# Side-chain swaps in a minibinder against an FMN-binding domain protein

The target was an FMN-binding domain-containing protein from Eubacteriales, or possibly one domain of it.

Target sequence: MKKFISGLMVGVTLMTGIAYATGTQIEVSFRPLKYYVDGIEKAPPTDQAGFIYNGRTYVPLKFVSETLGKEVKWDGDTSSIHIGGKTVATETQINHLHNYEDGTYRGMFADRGDIQVSVEFKLENNIVTDISFRQLYHGGKDYRTEKEDEVMIGLRGQYEQLIHHLVGKDIRESLHHLYEPGNVVTEDVDAFTGATLRSGKVISAVRDALNRGVYKY

Starting minibinder, 92 residues: MENFPEEDYQMVWRNALRVAKKAGMEDIIAVLNRKTEGQSARSFFEENIKALIALFHKHKQAAKKDGSVSPELLEEIDIALDQLYFIHIEPQ

A model of the two together, with the target as the first chain:
């Protein structure tokens, strides 16, 4: 697994094999995900849908690897996954970036009945012209209006830096920058206090918005 | 309509009802109260989500034009509609 496919797991058996069945259970969010590989929309088999867990997208490893022209082989004797073999990269690719419709987008991240991040942004020719939080909660407190808790005020500033990084940039390229929040925001709030930037929630909310299309209401 | 944990549907239902009562939207209250004691919120929304979105959208537009609704209440109406949009499965 490589950084360009953050959060990947063995996906071939994901929906039917129960990768975490032995005493560990996880709760995941299924959303209608679309995949664009070199600008071309691709879809996994319908029984291998991707999902979101803790703000990360998990997708079938075989689907992603094969759309990139790599084989995936499972070695049951060693419990190892082998990605790569002879590439089909000489097959001519039609490189088309998906064009998102111009308009207003809204998306959310929720965890067990608690909507924690909600964003609104506008796209013009795939460029973010503005973006803002509609909801930004943690522990029942609204980060957007906190005036006295210096830790929360600092975190709000980092969240604002995170989304403002997208302004003026093509969302198809700039969203990936948020996977490395340390390159986007000033130093993280001290982990000693237990309060940390959760860029995965923002990424999830933005991807949710893109997957839904233009907001009509 | 199976893309979310039941708790997400319950939160959306509770917030929609709270806002509808605060704003006096009796048509929305009547729809939300169709949910029976033993019915899951997910099952309720399978039958009622489209009606609720249409009603909230109507009330949002009316509130924007009327100007008699406080900016804070208008925001609450918009958030409730936003949450209904969030759980409504839709096309990409």
């Amino acid at each position: 697994m490589k950084k360009f496919i953050s959060g990947l797991m063995v996906g071939v058996t994901l929906m039917t094999g129960i990768a975490y069945a032995t005493g560990t259970q996880i709760e995941v969010s299924f959303r209608p995900l679309k995949y664009y590989v070199d600008g071309i929309e691709k879809a996994p088999p319908t029984d291998q849908a991707g999902f979101i867990y803790n703000g990360r997208t998990y997708v079938p490893l075989k689907f992603v690897s094969e759309t990139l022209g790599k084989e995936v082989k499972w070695d049951g004797d060693t419990s190892s996954i082998h990605i790569g073999g002879k590439t089909v990269a000489t097959e001519t690719q039609i490189n088309h970036l998906h064009n998102y419709e111009d308009g207003t987008y809204r998306g959310m991240f929720a965890d067990r009945g608690d909507i924690q991040v909600s964003v609104e942004f506008k796209l013009e020719n795939n460029i973010v012209t503005d973006i803002s939080f509609r909801q930004l909660y943690h522990g029942g407190k609204d980060y957007r209006t906190e005036k006295e808790d210096e830790v929360m005020i600092g975190l709000r500033g980092q969240y604002e830096q995170l989304i403002h990084h997208l302004v003026g940039k093509d969302i198809r390229e700039s969203l990936h920058h948020l996977y490395e929040p340390g390159n986007v925001v000033t130093e993280d709030v001290d982990a000693f206090t237990g309060a940390t930037l959760r860029s995965g929630k923002v990424i999830s909310a933005v991807r949710d918005a893109l997957n839904r299309g233009v907001y009509k209401y | 309509m199976e893309n979310f944990p039941e708790e997400d549907y319950q939160m959306v239902w509770r917030n929609a009802l709270r806002v509808a009562k605060k704003a006096g939207m009796e048509d929305i209250i009547a729809v939300l109260n169709r949910k029976t004691e033993g019915q899951s919120a997910r099952s309720f929304f399978e039958e009622n989500i489209k009606a609720l979105i249409a009603l909230f959208h109507k009330h949002k537009q009316a509130a924007k034009k009327d100007g008699s609704v406080s900016p804070e209440l208008l925001e609450e109406i918009d958030i409730a509609l936003d949450q209904l949009y969030f759980i409504h499965i839709e096309p990409q």

The site spanned target strands bearing Arg106, Met108, Ile115 and Arg134, a loop around Gly113, and the C-terminal stretch from Arg212 to Tyr217. All structures and binding outcomes here were computed, and none was tested experimentally. Each design was made from, and compared with, the best one so far, called the template.

## 1. Asp82→Phe

Asp82, on binder helix 4, formed salt bridges with target Arg106 and Arg134 and a hydrogen bond with Ser118. Given phenylalanine there, the binder was predicted to bind worse. No reliable pose emerged, plausibly because an uncharged ring could not replace the carboxylate between the arginines. The template stayed.

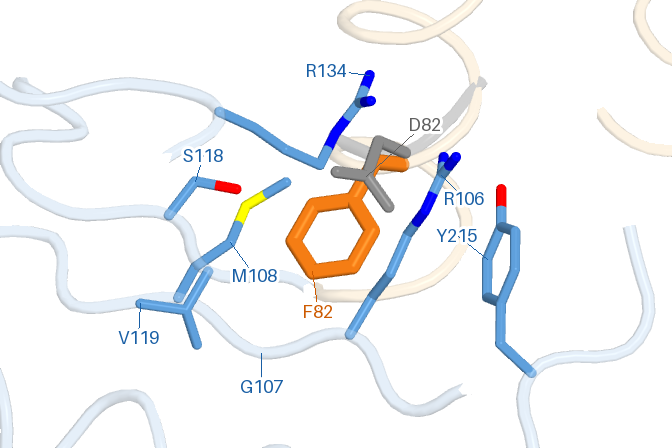
Asp82→Phe laid onto the template's pose near target Arg106, Ser118 and Arg134, with the old side chain gray, the new one orange and target residues blue. The close-ups each come from a single predicted structure, whose polar contacts are dashed; the text follows the consensus of the predictions, so the two can differ.

## 2. Asp82→Leu

The same arginine-paired aspartate became leucine. Modelling suggested that this hindered recognition of the target, and the swap was dropped. The binder could not be placed with confidence. Leucine is nearer aspartate in shape, which pointed to lost charge more than bulk.

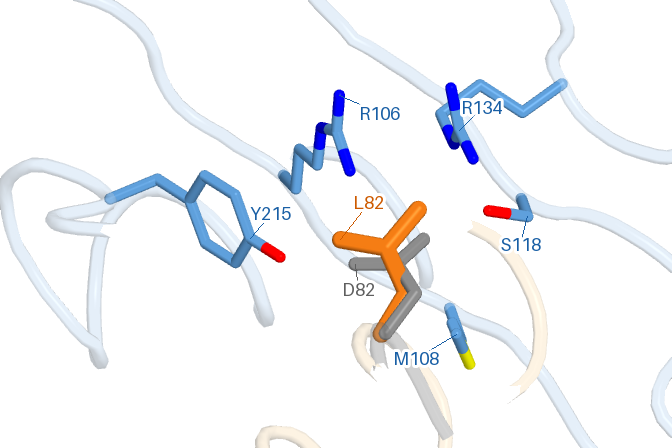
Asp82→Leu laid onto the template's pose near target Arg106, Ser118 and Arg134.

## 3. Pro5→Ser

Pro5, in the binder's opening loop, had no lasting target contact. Judged against the template, serine conferred essentially no change in predicted binding and was not kept. It found no steady partner either. The pose shifted, with binder Phe86 replacing Met11 against target Ile115, while binder Asp8 and Lys60 lost hydrogen bonds to the target backbone.

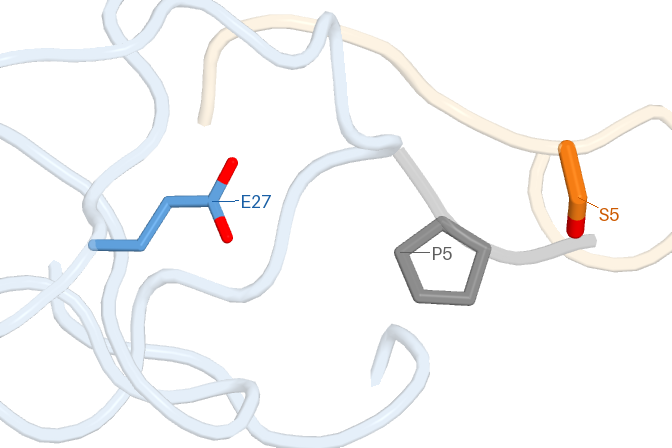
Pro5→Ser, shown with target Glu27.

## 4. Tyr85→Leu

Tyr85, on binder helix 4, lay against target Arg212, Tyr215 and Tyr217, its backbone hydrogen-bonded to Arg212. Leucine left the modelled hold on the target far tighter, and this design became the template.

Leu85 retained the backbone bond and both tyrosine contacts. In a shifted pose, binder Lys60 hydrogen-bonded to target Tyr215 and binder Ile79 met target Gln135, while binder Leu81 left target Tyr217. A smaller nonpolar side chain may have let the helix settle more favorably.

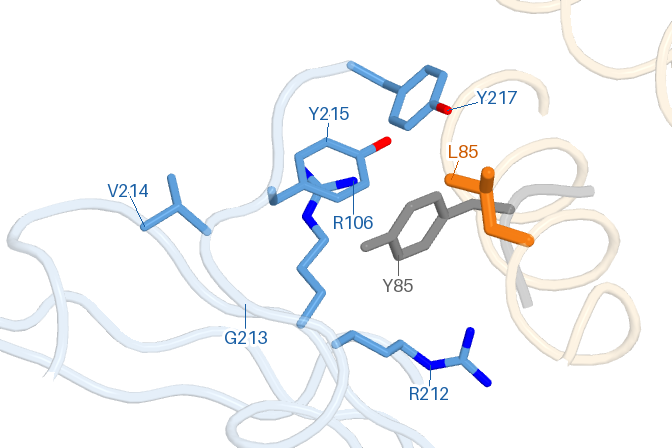
Tyr85→Leu beside target Arg212, Tyr215 and Tyr217.

## 5. Gln83→Phe and Leu85→Gln

On binder helix 4, Gln83 rested on target Met108 and Ile115, and Leu85 on the target's two tyrosines. With both swaps, the binder was expected to bind far worse, so neither was kept. No dependable pose resulted. Polar glutamine may have suited the aromatic patch poorly, or phenylalanine may have crowded its neighbors; the effects were not separable.

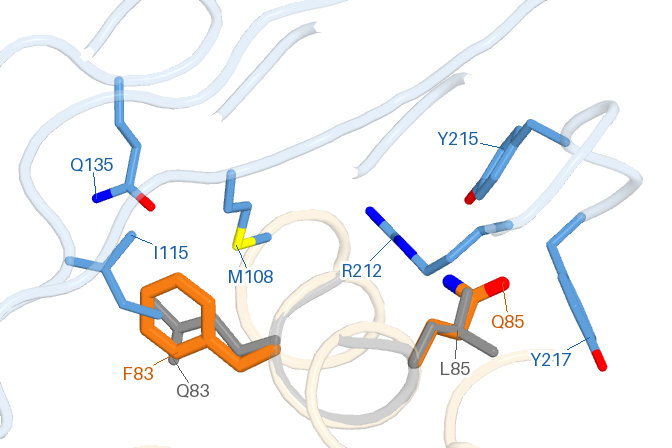
Gln83→Phe and Leu85→Gln with target Met108, Ile115, Tyr215 and Tyr217.

## 6. Asp82→Leu and Gln92→Asp

Binder Asp82 now touched target Met108 and Tyr215 as well as both arginines, while the binder's terminal Gln92 had no steady partner. The model suggested that the pair greatly hindered recognition, and it was discarded. The pose was uncertain. Asp82→Leu had already fared worse alone, making it the likelier cause.

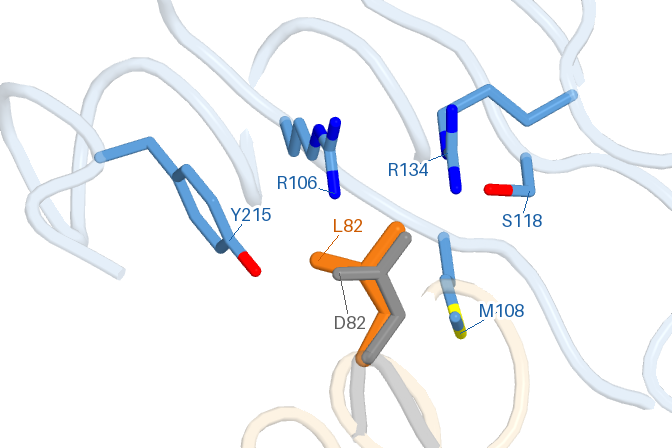
Asp82→Leu laid onto the template's pose near target Arg106, Met108, Arg134 and Tyr215.

## 7. Lys60→Trp and Leu85→Ile

Lys60, on binder helix 3, hydrogen-bonded to target Tyr215 and the Tyr217 backbone, close to the like-charged Arg106. Binder Leu85 lay against the same tyrosines. Relative to the template, the swaps conferred sharply diminished predicted binding and were dropped.

Ile85 preserved leucine's contacts, but Trp60 only grazed target Tyr217, and binder Asp82 lost its links to target Arg106 and Tyr215. Tryptophan probably disrupted this polar network, although isoleucine could have contributed.

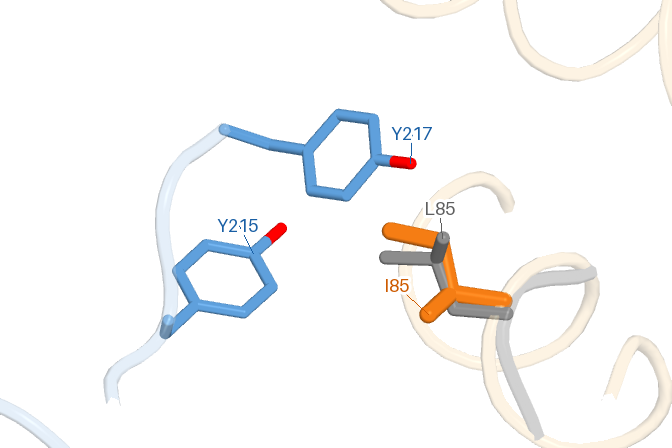
Leu85→Ile beside target Tyr215 and Tyr217.

## 8. Asp8→Arg

Asp8, on binder helix 1, hydrogen-bonded to the backbone of target Gly113. Arginine left the computed hold about as it was, and the template stood. As the pose shifted, Arg8 bonded to the backbone of target Arg112, and binder Phe86 reached target Ile115. One backbone bond seemingly substituted for another, with charge mattering little.

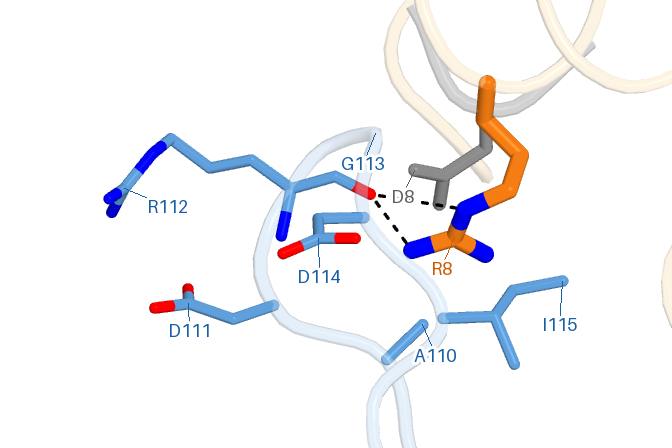
Asp8→Arg beside target Arg112, Gly113 and Asp114.

## 9. Ile79→Asp

Ile79, on binder helix 4, leaned on target Gln135. Given aspartate, the binder was predicted to bind much as before, so isoleucine stayed. Asp79 formed a salt bridge with target Arg134, but the Gln135 contact disappeared, as did binder Asp82's hydrogen bond to target Tyr215. Gains and losses may have cancelled.

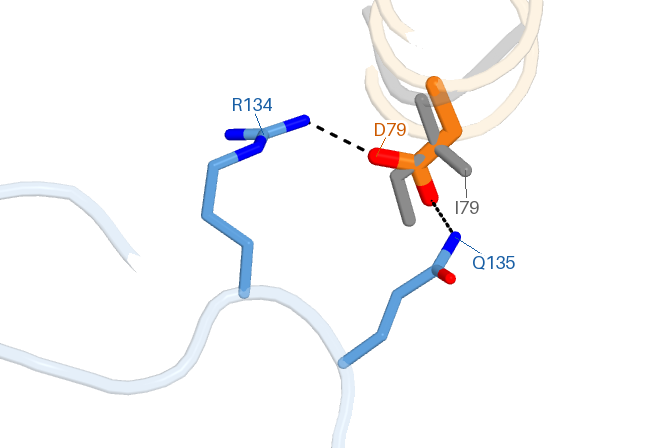
Ile79→Asp beside target Arg134 and Gln135.

## 10. Glu7→Leu and Asp78→Tyr

Glu7, on binder helix 1, brushed target Arg112 and Gly113; Asp78, on helix 4, formed salt bridges with target Arg106 and Arg134. Modelling suggested that the swaps severely hindered recognition, and both were abandoned. No trustworthy pose was obtained. Removing an acid from the arginine pair seemed the likelier cause, though neither swap was tested alone.

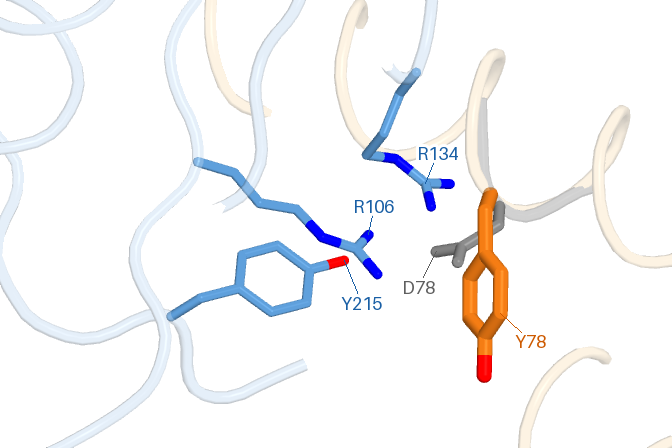
Asp78→Tyr laid onto the template's pose near target Arg106, Arg134 and Tyr215.

## 11. Asn3→Glu and Asp8→Leu

Binder loop residue Asn3 skimmed target Ile52 and Gly55, and binder Asp8 bonded to the target's Gly113 backbone. Judged against the template, the pair conferred improved predicted binding, and both were carried forward.

Glu3 rested on target Gly55, Leu8 covered target Ala110, Gly113 and Asp114, and binder Glu7 also settled against Gly113. Broader packing may have outweighed the lost hydrogen bond, but neither swap could be credited alone.

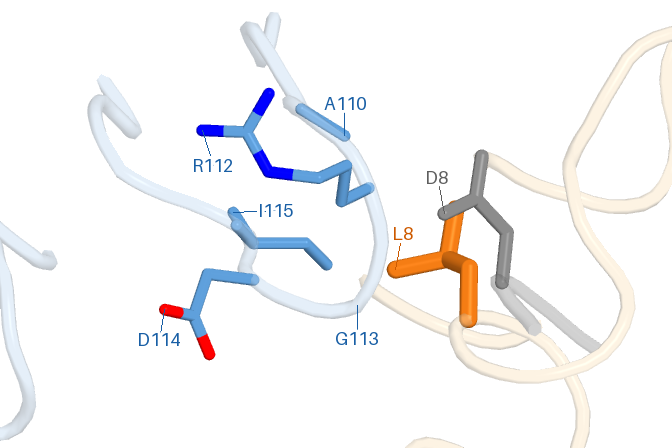
Asp8→Leu beside target Ala110, Gly113 and Asp114.

## 12. Asp78→Glu

Binder Asp78 paired with target Arg106 and Arg134. Lengthening it to glutamate left the modelled hold roughly unchanged, and aspartate was retained. Glu78 kept both salt bridges, suggesting that charge mattered more here than exact reach.

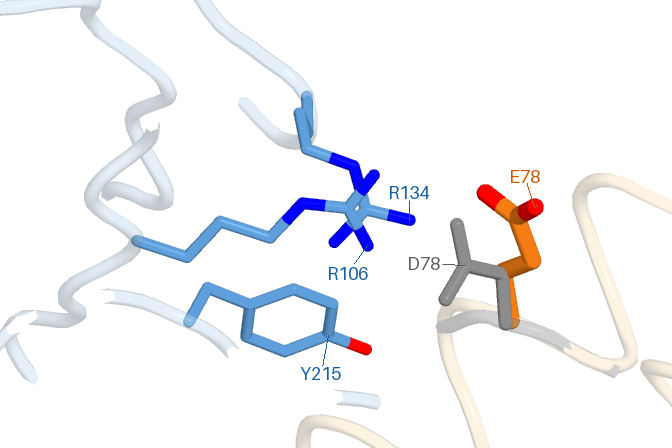
Asp78→Glu beside target Arg106 and Arg134.

## 13. Glu3→His and Leu85→Val

Binder Glu3 touched target Gly55, and binder Leu85 touched target Tyr215 and Tyr217. Given both swaps, the binder was expected to bind about equally well, so the template stayed.

His3 added contact with target Ile52 and a hydrogen bond to Thr57. Val85 kept leucine's partners, though binder Lys60 lost its bond to target Tyr215. Either both swaps were tolerated or their effects offset each other.

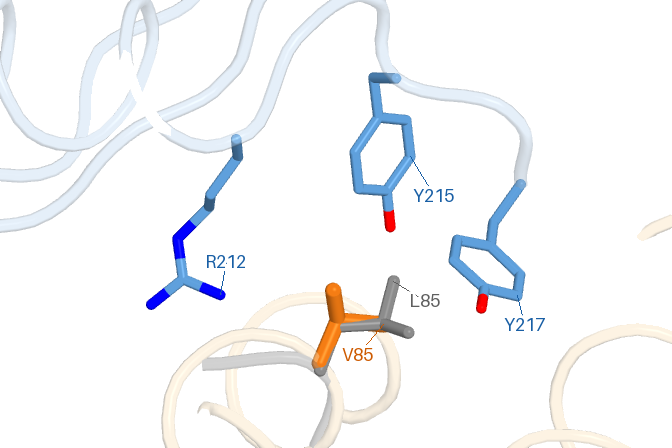
Leu85→Val beside target Arg212, Tyr215 and Tyr217.

## 14. Ile89→Gly

Ile89, in the binder's tail, lay against target Gly55. The model suggested that glycine enhanced recognition, and this design became the template.

Gly89 only grazed target Arg212, but binder Gln92 gained a backbone-to-backbone hydrogen bond with that arginine. Binder Glu2 lost its links to target Arg31, and binder Glu3 its packing on target Gly55. A more flexible tail may have helped, though the contacts alone did not clearly explain the gain.

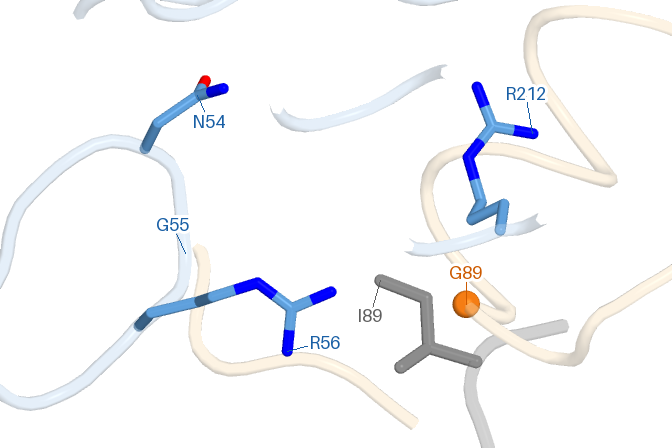
Ile89→Gly near target Gly55 and Arg212.

## 15. Asp82→Ala

Binder Asp82 bridged target Arg106 and Arg134 and touched Met108. Against the template, alanine conferred greatly diminished predicted binding and was rejected. No convincing pose remained. Since alanine was too small to crowd the site, the missing carboxylate best explained all the replacements tried here.

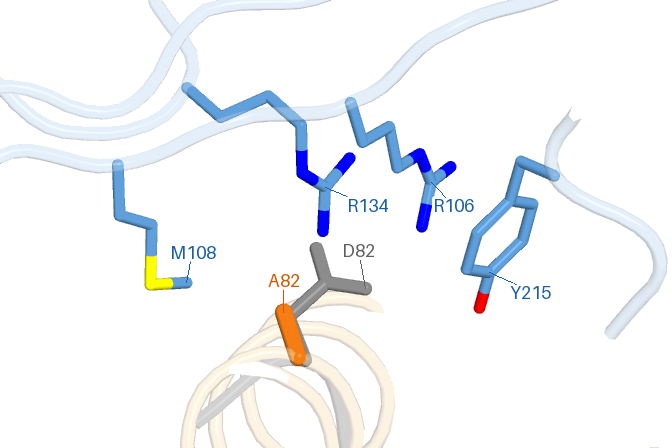
Asp82→Ala laid onto the template's pose near target Arg106, Met108 and Arg134.

## What the predictions favored

Design 14 was best overall, with predicted binding far better than the start. It carried Asn3→Glu, Asp8→Leu, Tyr85→Leu and Ile89→Gly, and its interface was modelled with confidence.

Final sequence: MEEFPEELYQMVWRNALRVAKKAGMEDIIAVLNRKTEGQSARSFFEENIKALIALFHKHKQAAKKDGSVSPELLEEIDIALDQLLFIHGEPQ

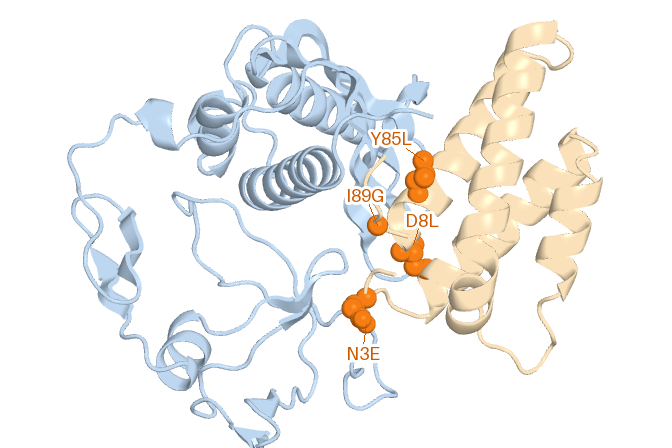
The final complex, with the target pale blue, the binder pale orange and side chains that differ from the start as orange spheres.

The predictions favored acids on binder helix 4 facing target Arg106 and Arg134: aspartate at 82, and aspartate or glutamate at 78. An extra acid at 79 added nothing evident. Against target Tyr215 and Tyr217, they favored a compact aliphatic residue at binder position 85, with leucine well ahead of tyrosine and valine tolerated in a paired swap. Binder Lys60 supplied hydrogen bonds alongside it, and binder Phe86, never varied, covered target Met108, Ala110 and Ile115.

At the binder's edges, the models preferred Leu8 together with Glu3, and glycine at 89. They argued most clearly against nonpolar replacements for Asp82, large or small. Tyrosine at 78, tryptophan at 60, phenylalanine at 83 and glutamine at 85 also looked worth avoiding, although each was seen only alongside another swap.